# Edits to an antibody Fv designed against an Aeromonas mobilization protein

The target is a mobilization protein from Aeromonas, possibly a single domain of it: MYKNNNNPSRIERLEKEKAELAGKIALLKNQEKESKNKADLRKKILIGSMVVGLMLKNETLKDQITARLDKFLTKNIDRKLFDLPLTNKERQEDKNSF

The starting Fv has a heavy chain (HC) and a light chain (LC), each numbered sequentially: VH: QVQLQESGPGLVKPSETLSLTCTVSGFSDIFAFYHWVRQAPGKGLEWLGVINLLGDSVYNTPFTSRLTISVDTSKNQFSLKLSSVTAADTAVYYCARTGISGRSHWGQGTLVTVSS VL: EIVLTQSPDFQSVTPKEKVTITCRASQSVGNSLHWYQQKPDQSPKLLIKHANQLLSGIPSRFSGSGSGTDFTLTINSLEAEDAATYYCQQSKEMPATFGQGTKLEIK

Predicted starting complex, target first:
Amino acid sequence: MYKNNNNPSRIERLEKEKAELAGKIALLKNQEKESKNKADLRKKILIGSMVVGLMLKNETLKDQITARLDKFLTKNIDRKLFDLPLTNKERQEDKNSF
Amino acid sequence: QVQLQESGPGLVKPSETLSLTCTVSGFSDIFAFYHWVRQAPGKGLEWLGVINLLGDSVYNTPFTSRLTISVDTSKNQFSLKLSSVTAADTAVYYCARTGISGRSHWGQGTLVTVSS
Amino acid sequence: EIVLTQSPDFQSVTPKEKVTITCRASQSVGNSLHWYQQKPDQSPKLLIKHANQLLSGIPSRFSGSGSGTDFTLTINSLEAEDAATYYCQQSKEMPATFGQGTKLEIK
């Protein structure tokens, strides 16, 4: 019984192993991305906590931060969090949220 | 409509610790400042100290050795402890909140008398 | 610390007259100067923040002016319900401080 098609069978095996390695690489890349995103979120929280502490002692800084938030925040749900006046700009965004 | 209410003993003996609690509706804003202010009978307002929800605090200079302000977010409360009291600490004690925009809200005040 | 000195300590005033209360800071507070009203047996009520910003619900007869070290609270036409003690308060630097107060009475 002669088998001279070993090349296609070996090629199929190698293609399967390549696909499994590609899957493992994709999983590890997603884990790295999630870890980086979690670290970036923690940096934002730590900066916020530090700034809140400084605002307790320094009203000039508090007023500067409040003025920058007034320019920065465009959604009324976010503006409410900081006791900022609500805007009509939010209504336009809701209508165009396609 | 933040509401604040002071509570605690109205009478404290000299040399003991005065302890008060302020209960705050909506105690969730980390950008708000929470103050203790007192007023001796017939006298003016005296600022004692401030705390935020993160536990950062500042005390008025004469009180730095006797005063502790603390926060308990699980009970919606912040507290005052003033040690080694004398008759000079007899006053109405107010708790107050200032928001990031500078708006203020005050409790009704509670009289604490230091007497034997 | 920043000392706030109010003038006068006491004033007896006829209704409908103009009342002026001054507050002087021992050093500049910019516009971080606020005015409170306290009626007998009540907690203080914020009238004016940042020197001249009238809070909503406060009658327009109240106004504030000044910056730096010299500030003024004005009641343009005094009403009977304005009988109270008035305090200035600075928030530029910790510790926050209050003026000694100005008591207004009605003649």

Every structure and binding outcome described here comes from computation, not experiment.

Variant 1. HC p.Asp56His/p.Ser57His/p.Val58Trp places three rings in CDR-H2, where Asp56 rests on target Gly53, Ser57 grazes target Leu56 and Val58 lies against target Lys57. Under this variant, interaction with the target is predicted to be disfavoured relative to the starting design, which remains the running best. No reliable pose emerges, so crowding against the target helix is only a possible cause.

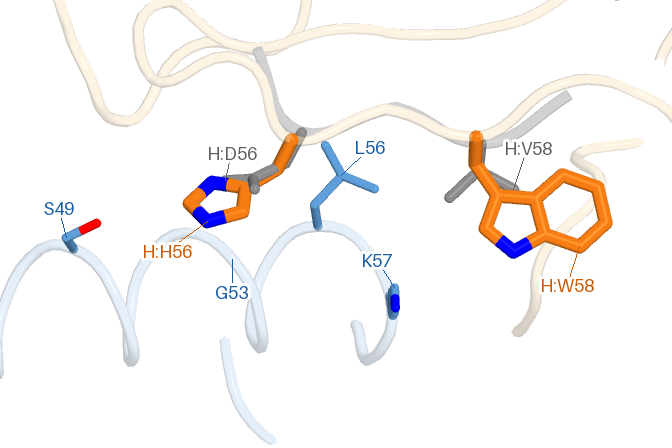
HC p.Asp56His/p.Val58Trp near target Gly53, Leu56 and Lys57, with old side chains in grey, new ones in orange and target residues in blue. In every panel, a dashed line is a polar contact in that particular model; the text goes by what most predictions agree on, which may be fewer bonds.

Variant 2. HC p.Asn52His alters a CDR-H2 residue in light contact with target Val52 and Gly53. Carrying this edit, the binder forms a predicted interaction far weaker than that of the running best. The complex cannot be modelled with confidence. Such a large effect from one edit suggests that the position has little room for a ring, or that asparagine helps to shape the loop.

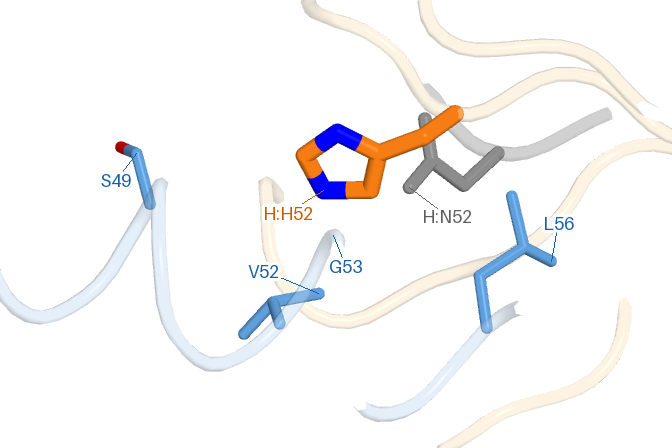
HC p.Asn52His with target Ser49, Val52, Gly53 and Leu56.

Variant 3. HC p.Phe31Asp/p.Phe33Asp/p.Val58Asp makes three nonpolar residues acidic. In CDR-H1, Phe31 lies against target Val52, Met55 and Phe82, and Phe33 against target Leu56 and Lys62; HC Val58 meets target Lys57. Introducing these edits sharply lowers the predicted affinity. There is no dependable pose, but carboxylates are costly to strip of water and probably suit this largely hydrophobic surface poorly, despite the nearby lysines.

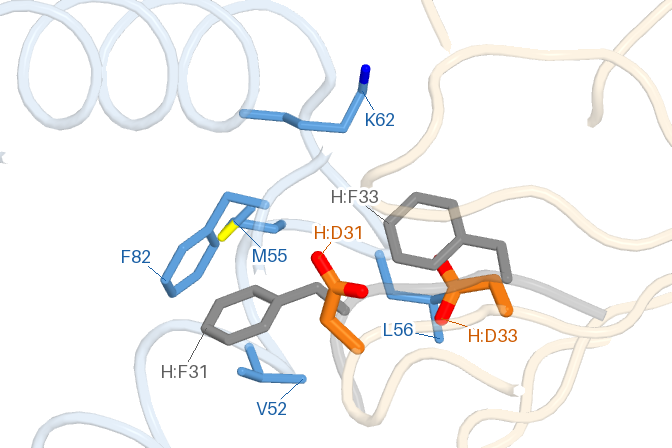
HC p.Phe31Asp/p.Phe33Asp, laid onto the earlier design's pose, with target Val52, Met55, Leu56, Lys62 and Phe82.

Variant 4. LC p.Ser32Leu replaces a CDR-L1 serine that hydrogen-bonds to target Glu59. The modelled grip on the target tightens, and this variant becomes the running best. LC Leu32 packs against the same glutamate, while LC His50 moves its hydrogen bond from target Glu59 to target Asp63. Covering the glutamate's nonpolar stem may be worth more than the serine's bond, since LC Ser91 still supplies a polar partner.

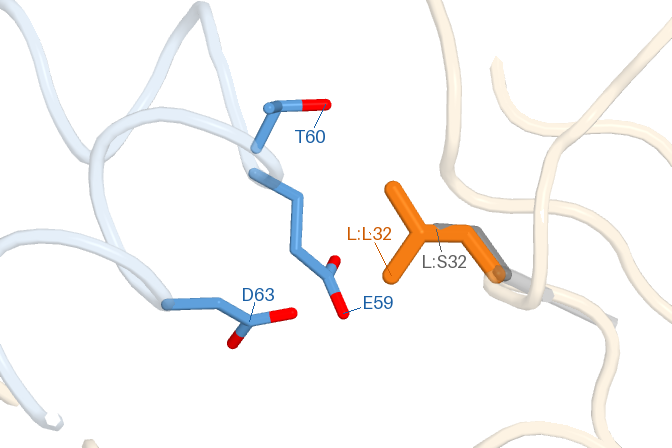
LC p.Ser32Leu with target Glu59, Thr60 and Asp63.

Variant 5. LC p.Ser91Thr adds a methyl group to the CDR-L3 residue that hydrogen-bonds to target Glu59. The variant is predicted to bind about as well as the running best and is not carried forward. Threonine keeps the bond and adds packing against the glutamate, which apparently contributes little.

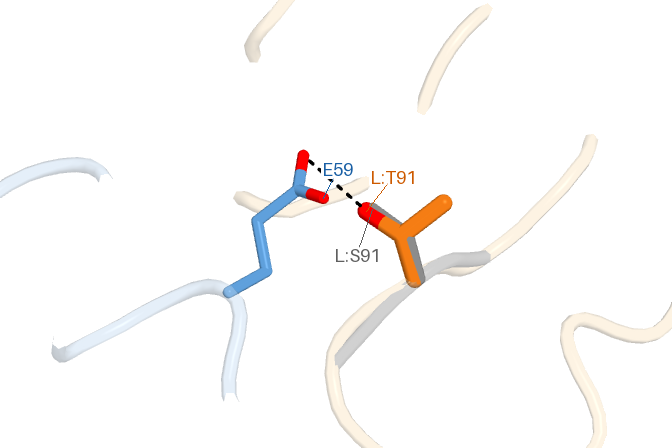
LC p.Ser91Thr with target Glu59.

Variant 6. HC p.Leu54Phe/p.Ser57Thr is combined with LC p.Lys92Asn. In CDR-H2, Leu54 sits against target Ser49 and Val52, and Ser57 brushes target Leu56 and Lys57; in CDR-L3, Lys92 just reaches target Thr60. Under this variant, interaction is expected to be strongly disfavoured. HC Phe54 keeps the leucine's partners, the other two positions stay marginal, and HC Val58 and Ile100 gain packing on target Leu56 and Thr66, respectively. These contacts do not explain the loss.

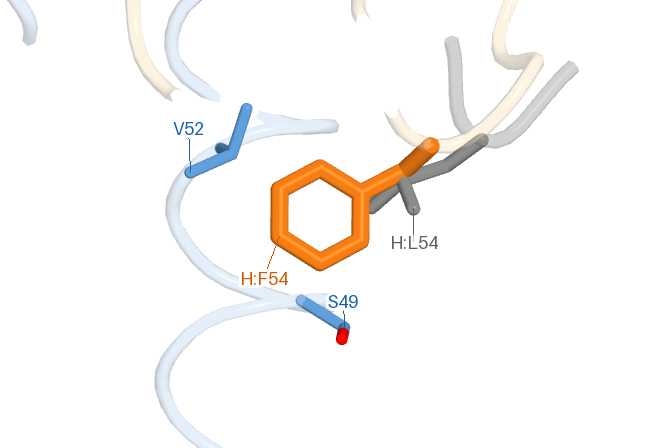
HC p.Leu54Phe with target Ser49 and Val52.

Variant 7. HC p.Leu54Phe/p.Ile100Asp is combined with LC p.Met94Ile. In CDR-H3, Ile100 packs against target Met55 and Phe82, and its backbone hydrogen-bonds to target Lys62. HC Leu54 meets target Ser49 and Val52, and LC Met94 in CDR-L3 skims target Leu56 and Lys57. Carrying these edits, the binder has a much weaker computed interaction than the running best. No trustworthy pose results. A charge facing methionine and phenylalanine is a plausible cause, although its effect is not isolated.

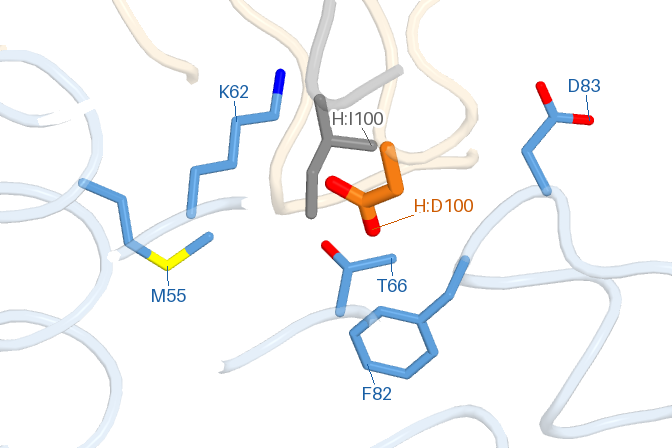
HC p.Ile100Asp with target Met55, Lys62, Thr66, Phe82 and Asp83.

Variant 8. HC p.Asp56Glu/p.Gly99Thr/p.Ser101Thr is combined with LC p.Ser91Thr. In CDR-H3, Gly99 has no consistent contact and Ser101 only grazes target Asp83, a loop residue. HC Asp56 rests on target Gly53, and LC Ser91 bonds to target Glu59. Introducing these edits raises the predicted affinity, and all four enter the running best. HC Thr101 packs against target Asp83 and hydrogen-bonds to both its side chain and its backbone. HC Glu56 and Thr99 touch the target only lightly, and LC Thr91 behaves as in variant 5. HC Asn52 and Val58 gain packing on target Val52 and Leu56, respectively. HC Ile100 loses its packing on target Met55 and now leans on target Lys62 instead of bonding to it. The new hold on target Asp83 may explain the gain, but no single edit can be credited.

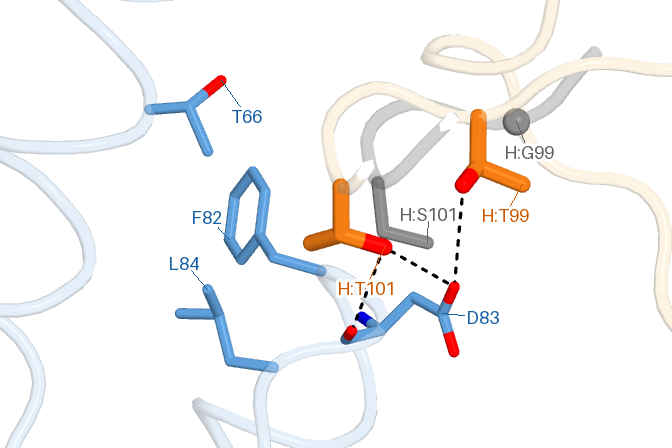
HC p.Gly99Thr/p.Ser101Thr with target Thr66, Phe82, Asp83 and Leu84.

Variant 9. HC p.Leu54Phe/p.Ile100Phe is combined with LC p.His50Val. HC Leu54 meets target Ser49 and Val52, HC Ile100 lies against target Lys62, Thr66 and Phe82, and LC His50 in CDR-L2 both packs against and hydrogen-bonds to target Asp63. The predicted grip loosens greatly, and the binder cannot be placed reliably. Valine cannot reproduce the histidine's hydrogen bond, and either phenylalanine may be too bulky for its site.

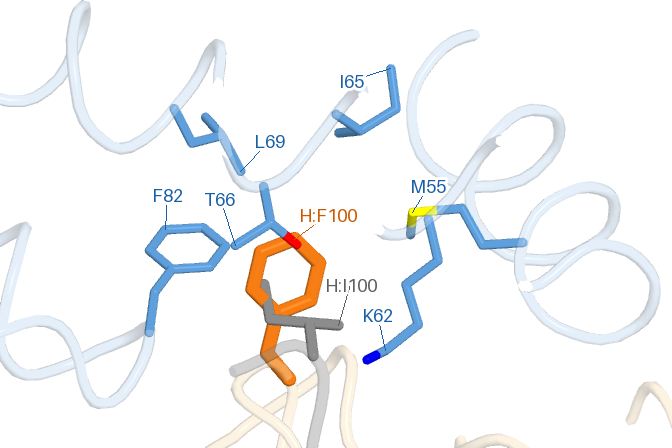
HC p.Ile100Phe with target Met55, Lys62, Ile65, Thr66, Leu69 and Phe82.

Variant 10. HC p.Phe33Tyr/p.Thr99Ala/p.Thr101Lys is combined with LC p.Thr91Asn. HC Phe33 covers target Met55, Leu56 and Lys62, and HC Thr99 brushes target Lys62 and Asp83. HC Thr101 bonds to target Asp83, and LC Thr91 to target Glu59. The variant is predicted to bind far worse. HC Tyr33 trades packing on target Met55 for a bond to its backbone, HC Ala99 stays peripheral, and LC Asn91 preserves the glutamate contacts. HC Lys101 makes only glancing contacts, with no salt bridge to target Asp83. HC Ile100 loses packing on target Lys62 and Phe82, as does HC Asn52 on target Val52. The loss may partly reflect a long, flexible lysine failing to replace threonine's close hydrogen bonds, despite its complementary charge.

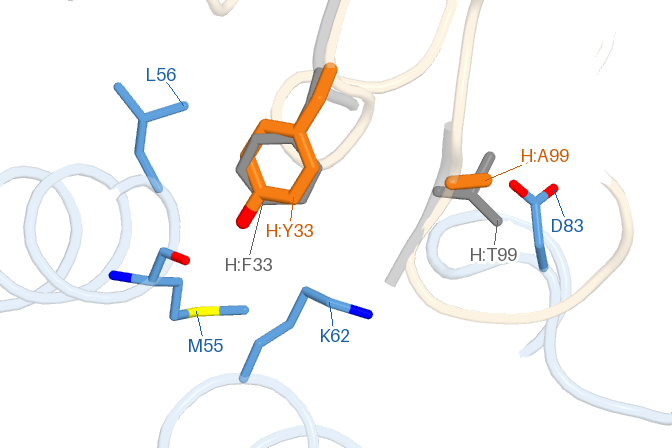
HC p.Phe33Tyr/p.Thr99Ala with target Met55, Leu56, Lys62 and Asp83.

Variant 11. HC p.Ile30Tyr/p.Ile100Asp/p.Thr101Asn changes two loops. In CDR-H1, Ile30 rests on target Val52; in CDR-H3, Ile100 meets target Lys62, Thr66 and Phe82, and Thr101 bonds to target Asp83. Under this variant, the modelled interaction is heavily disfavoured, and no clear pose is found. As in variant 7, aspartate removes nonpolar surface at HC position 100 and may repel target Asp83, although the other edits could also contribute.

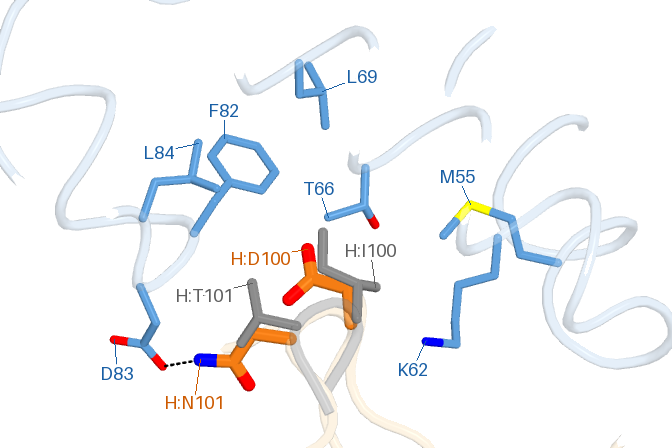
HC p.Ile100Asp/p.Thr101Asn with target Met55, Lys62, Thr66, Phe82 and Asp83.

Variant 12. HC p.Ser57Thr alters a CDR-H2 residue that only skims target Leu56. Carrying this edit, the binder forms a predicted interaction that roughly matches that of the running best, which retains serine. Threonine is equally peripheral. This suggests that the loss in variant 6 comes from its other edits, although the backgrounds differ.

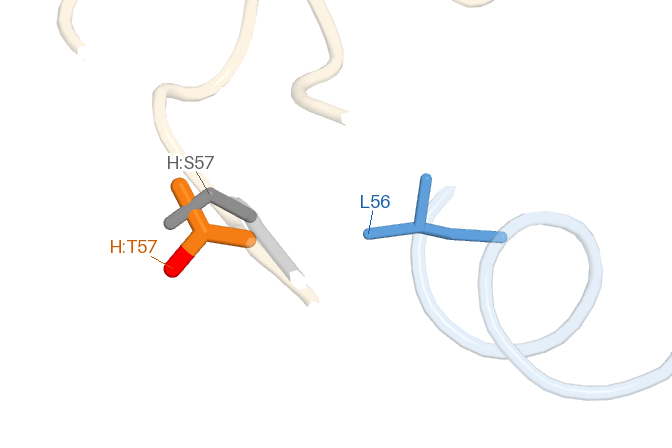
HC p.Ser57Thr with target Leu56.

Variant 13. HC p.Asn52Gln/p.Glu56Arg is combined with LC p.Leu32Phe. HC Asn52 sits against target Val52 and Leu56, HC Glu56 grazes target Ser49, Val52, Gly53 and Leu56, and LC Leu32 covers target Glu59. Introducing these edits greatly lowers the computed affinity, leaving the new contacts uncertain. All three side chains grow, so crowding is plausible and would agree with the effect of histidine at HC position 52.

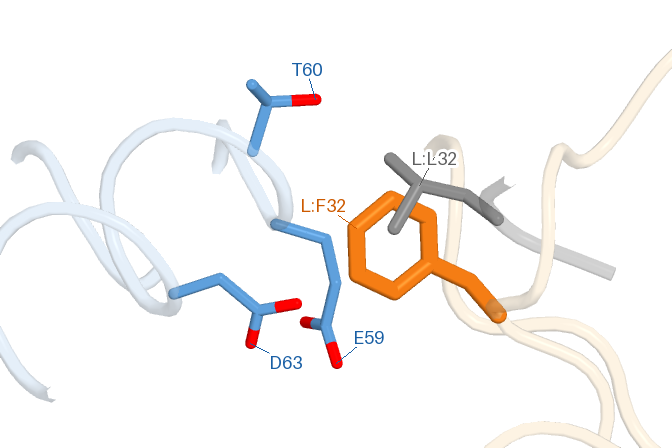
LC p.Leu32Phe with target Glu59, Thr60 and Asp63.

Variant 14. HC p.Ile30Thr/p.Phe31Leu/p.Ile100Pro replaces three nonpolar contact residues. HC Ile30 meets target Val52, HC Phe31 meets target Val52, Met55 and Phe82, and HC Ile100 meets target Lys62, Thr66 and Phe82. The predicted grip tightens, making this variant the running best. HC Thr30 hydrogen-bonds to the backbone of target Lys80 and lies along target Leu81, Phe82 and Asp83. HC Leu31 keeps the ring's partners and adds a backbone-to-backbone bond with target Leu81. HC Pro100 packs against target Met55, Thr66 and Phe82, and its backbone regains the bond to target Lys62. HC Thr99 gains packing on target Asp83, whereas HC Asn52 loses it on target Val52, and HC Val58 on target Leu56 and Lys57. Together, the smaller side chains may let both loops settle closer to the target, with proline perhaps stiffening CDR-H3.

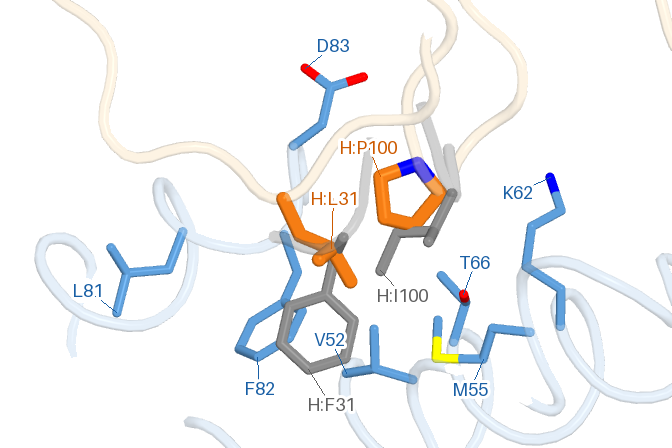
HC p.Phe31Leu/p.Ile100Pro with target Val52, Met55, Lys62, Thr66, Leu81 and Phe82.

Variant 15. HC p.Thr30Asn/p.Leu31Asn/p.Leu54Val alters the CDR-H1 pair that contacts target Val52, Met55 and Lys80 to Asp83, together with the leucine on target Ser49 and Val52. The variant is expected to bind far worse and is not retained. HC Asn30 and Val54 make no lasting contact, and HC Asn31 keeps only target Phe82. HC Pro100 loses packing on target Phe82 and trades its bond to target Lys62 for packing, while HC Thr101 loses packing on target Asp83. HC Val58 regains target Leu56 and Lys57, but this probably cannot offset the lost nonpolar cover and backbone bonds.

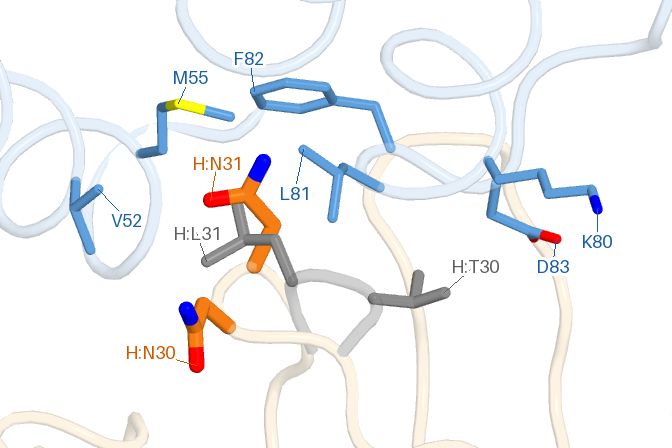
HC p.Thr30Asn/p.Leu31Asn with target Val52, Met55, Lys80, Leu81, Phe82 and Asp83.

The best design overall is variant 14, which is predicted to bind far better than the start, with moderate confidence in its modelled interface. It carries HC p.Ile30Thr/p.Phe31Leu/p.Asp56Glu/p.Gly99Thr/p.Ile100Pro/p.Ser101Thr and LC p.Ser32Leu/p.Ser91Thr.

Its sequence is: VH: QVQLQESGPGLVKPSETLSLTCTVSGFSDTLAFYHWVRQAPGKGLEWLGVINLLGESVYNTPFTSRLTISVDTSKNQFSLKLSSVTAADTAVYYCARTTPTGRSHWGQGTLVTVSS VL: EIVLTQSPDFQSVTPKEKVTITCRASQSVGNLLHWYQQKPDQSPKLLIKHANQLLSGIPSRFSGSGSGTDFTLTINSLEAEDAATYYCQQTKEMPATFGQGTKLEIK

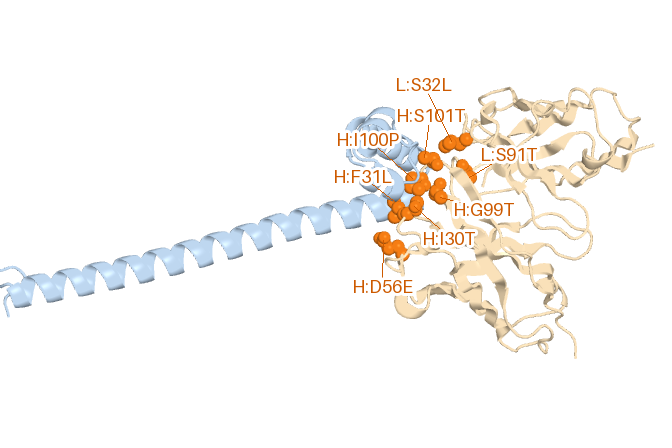
The final complex, with the target in pale blue, the binder in pale orange and side chains that differ from the start as orange spheres.

The predictions favour nonpolar cover over target Val52, Met55, Leu56 and Phe82, supplied by HC Leu31, Phe33, Val50, Leu54 and Pro100. Beside this patch they favour short hydrogen-bonding side chains: HC Thr30 for the backbone of target Lys80, and HC Thr99 and Thr101 for target Asp83, which also forms a salt bridge with HC Arg103. On the light chain, they favour leucine at position 32 and either serine or threonine at 91 against target Glu59, with LC His50 bonding to target Asp63.

They disfavour enlarging HC Asn52, placing aspartate on the hydrophobic patch, exchanging HC Leu54 for phenylalanine or valine, and putting asparagine at HC 30 and 31, phenylalanine at HC 100, or lysine or asparagine at HC 101. Among the predicted gains and losses, only those of LC p.Ser32Leu and HC p.Asn52His are isolated; the rest come from combined edits and are less certain.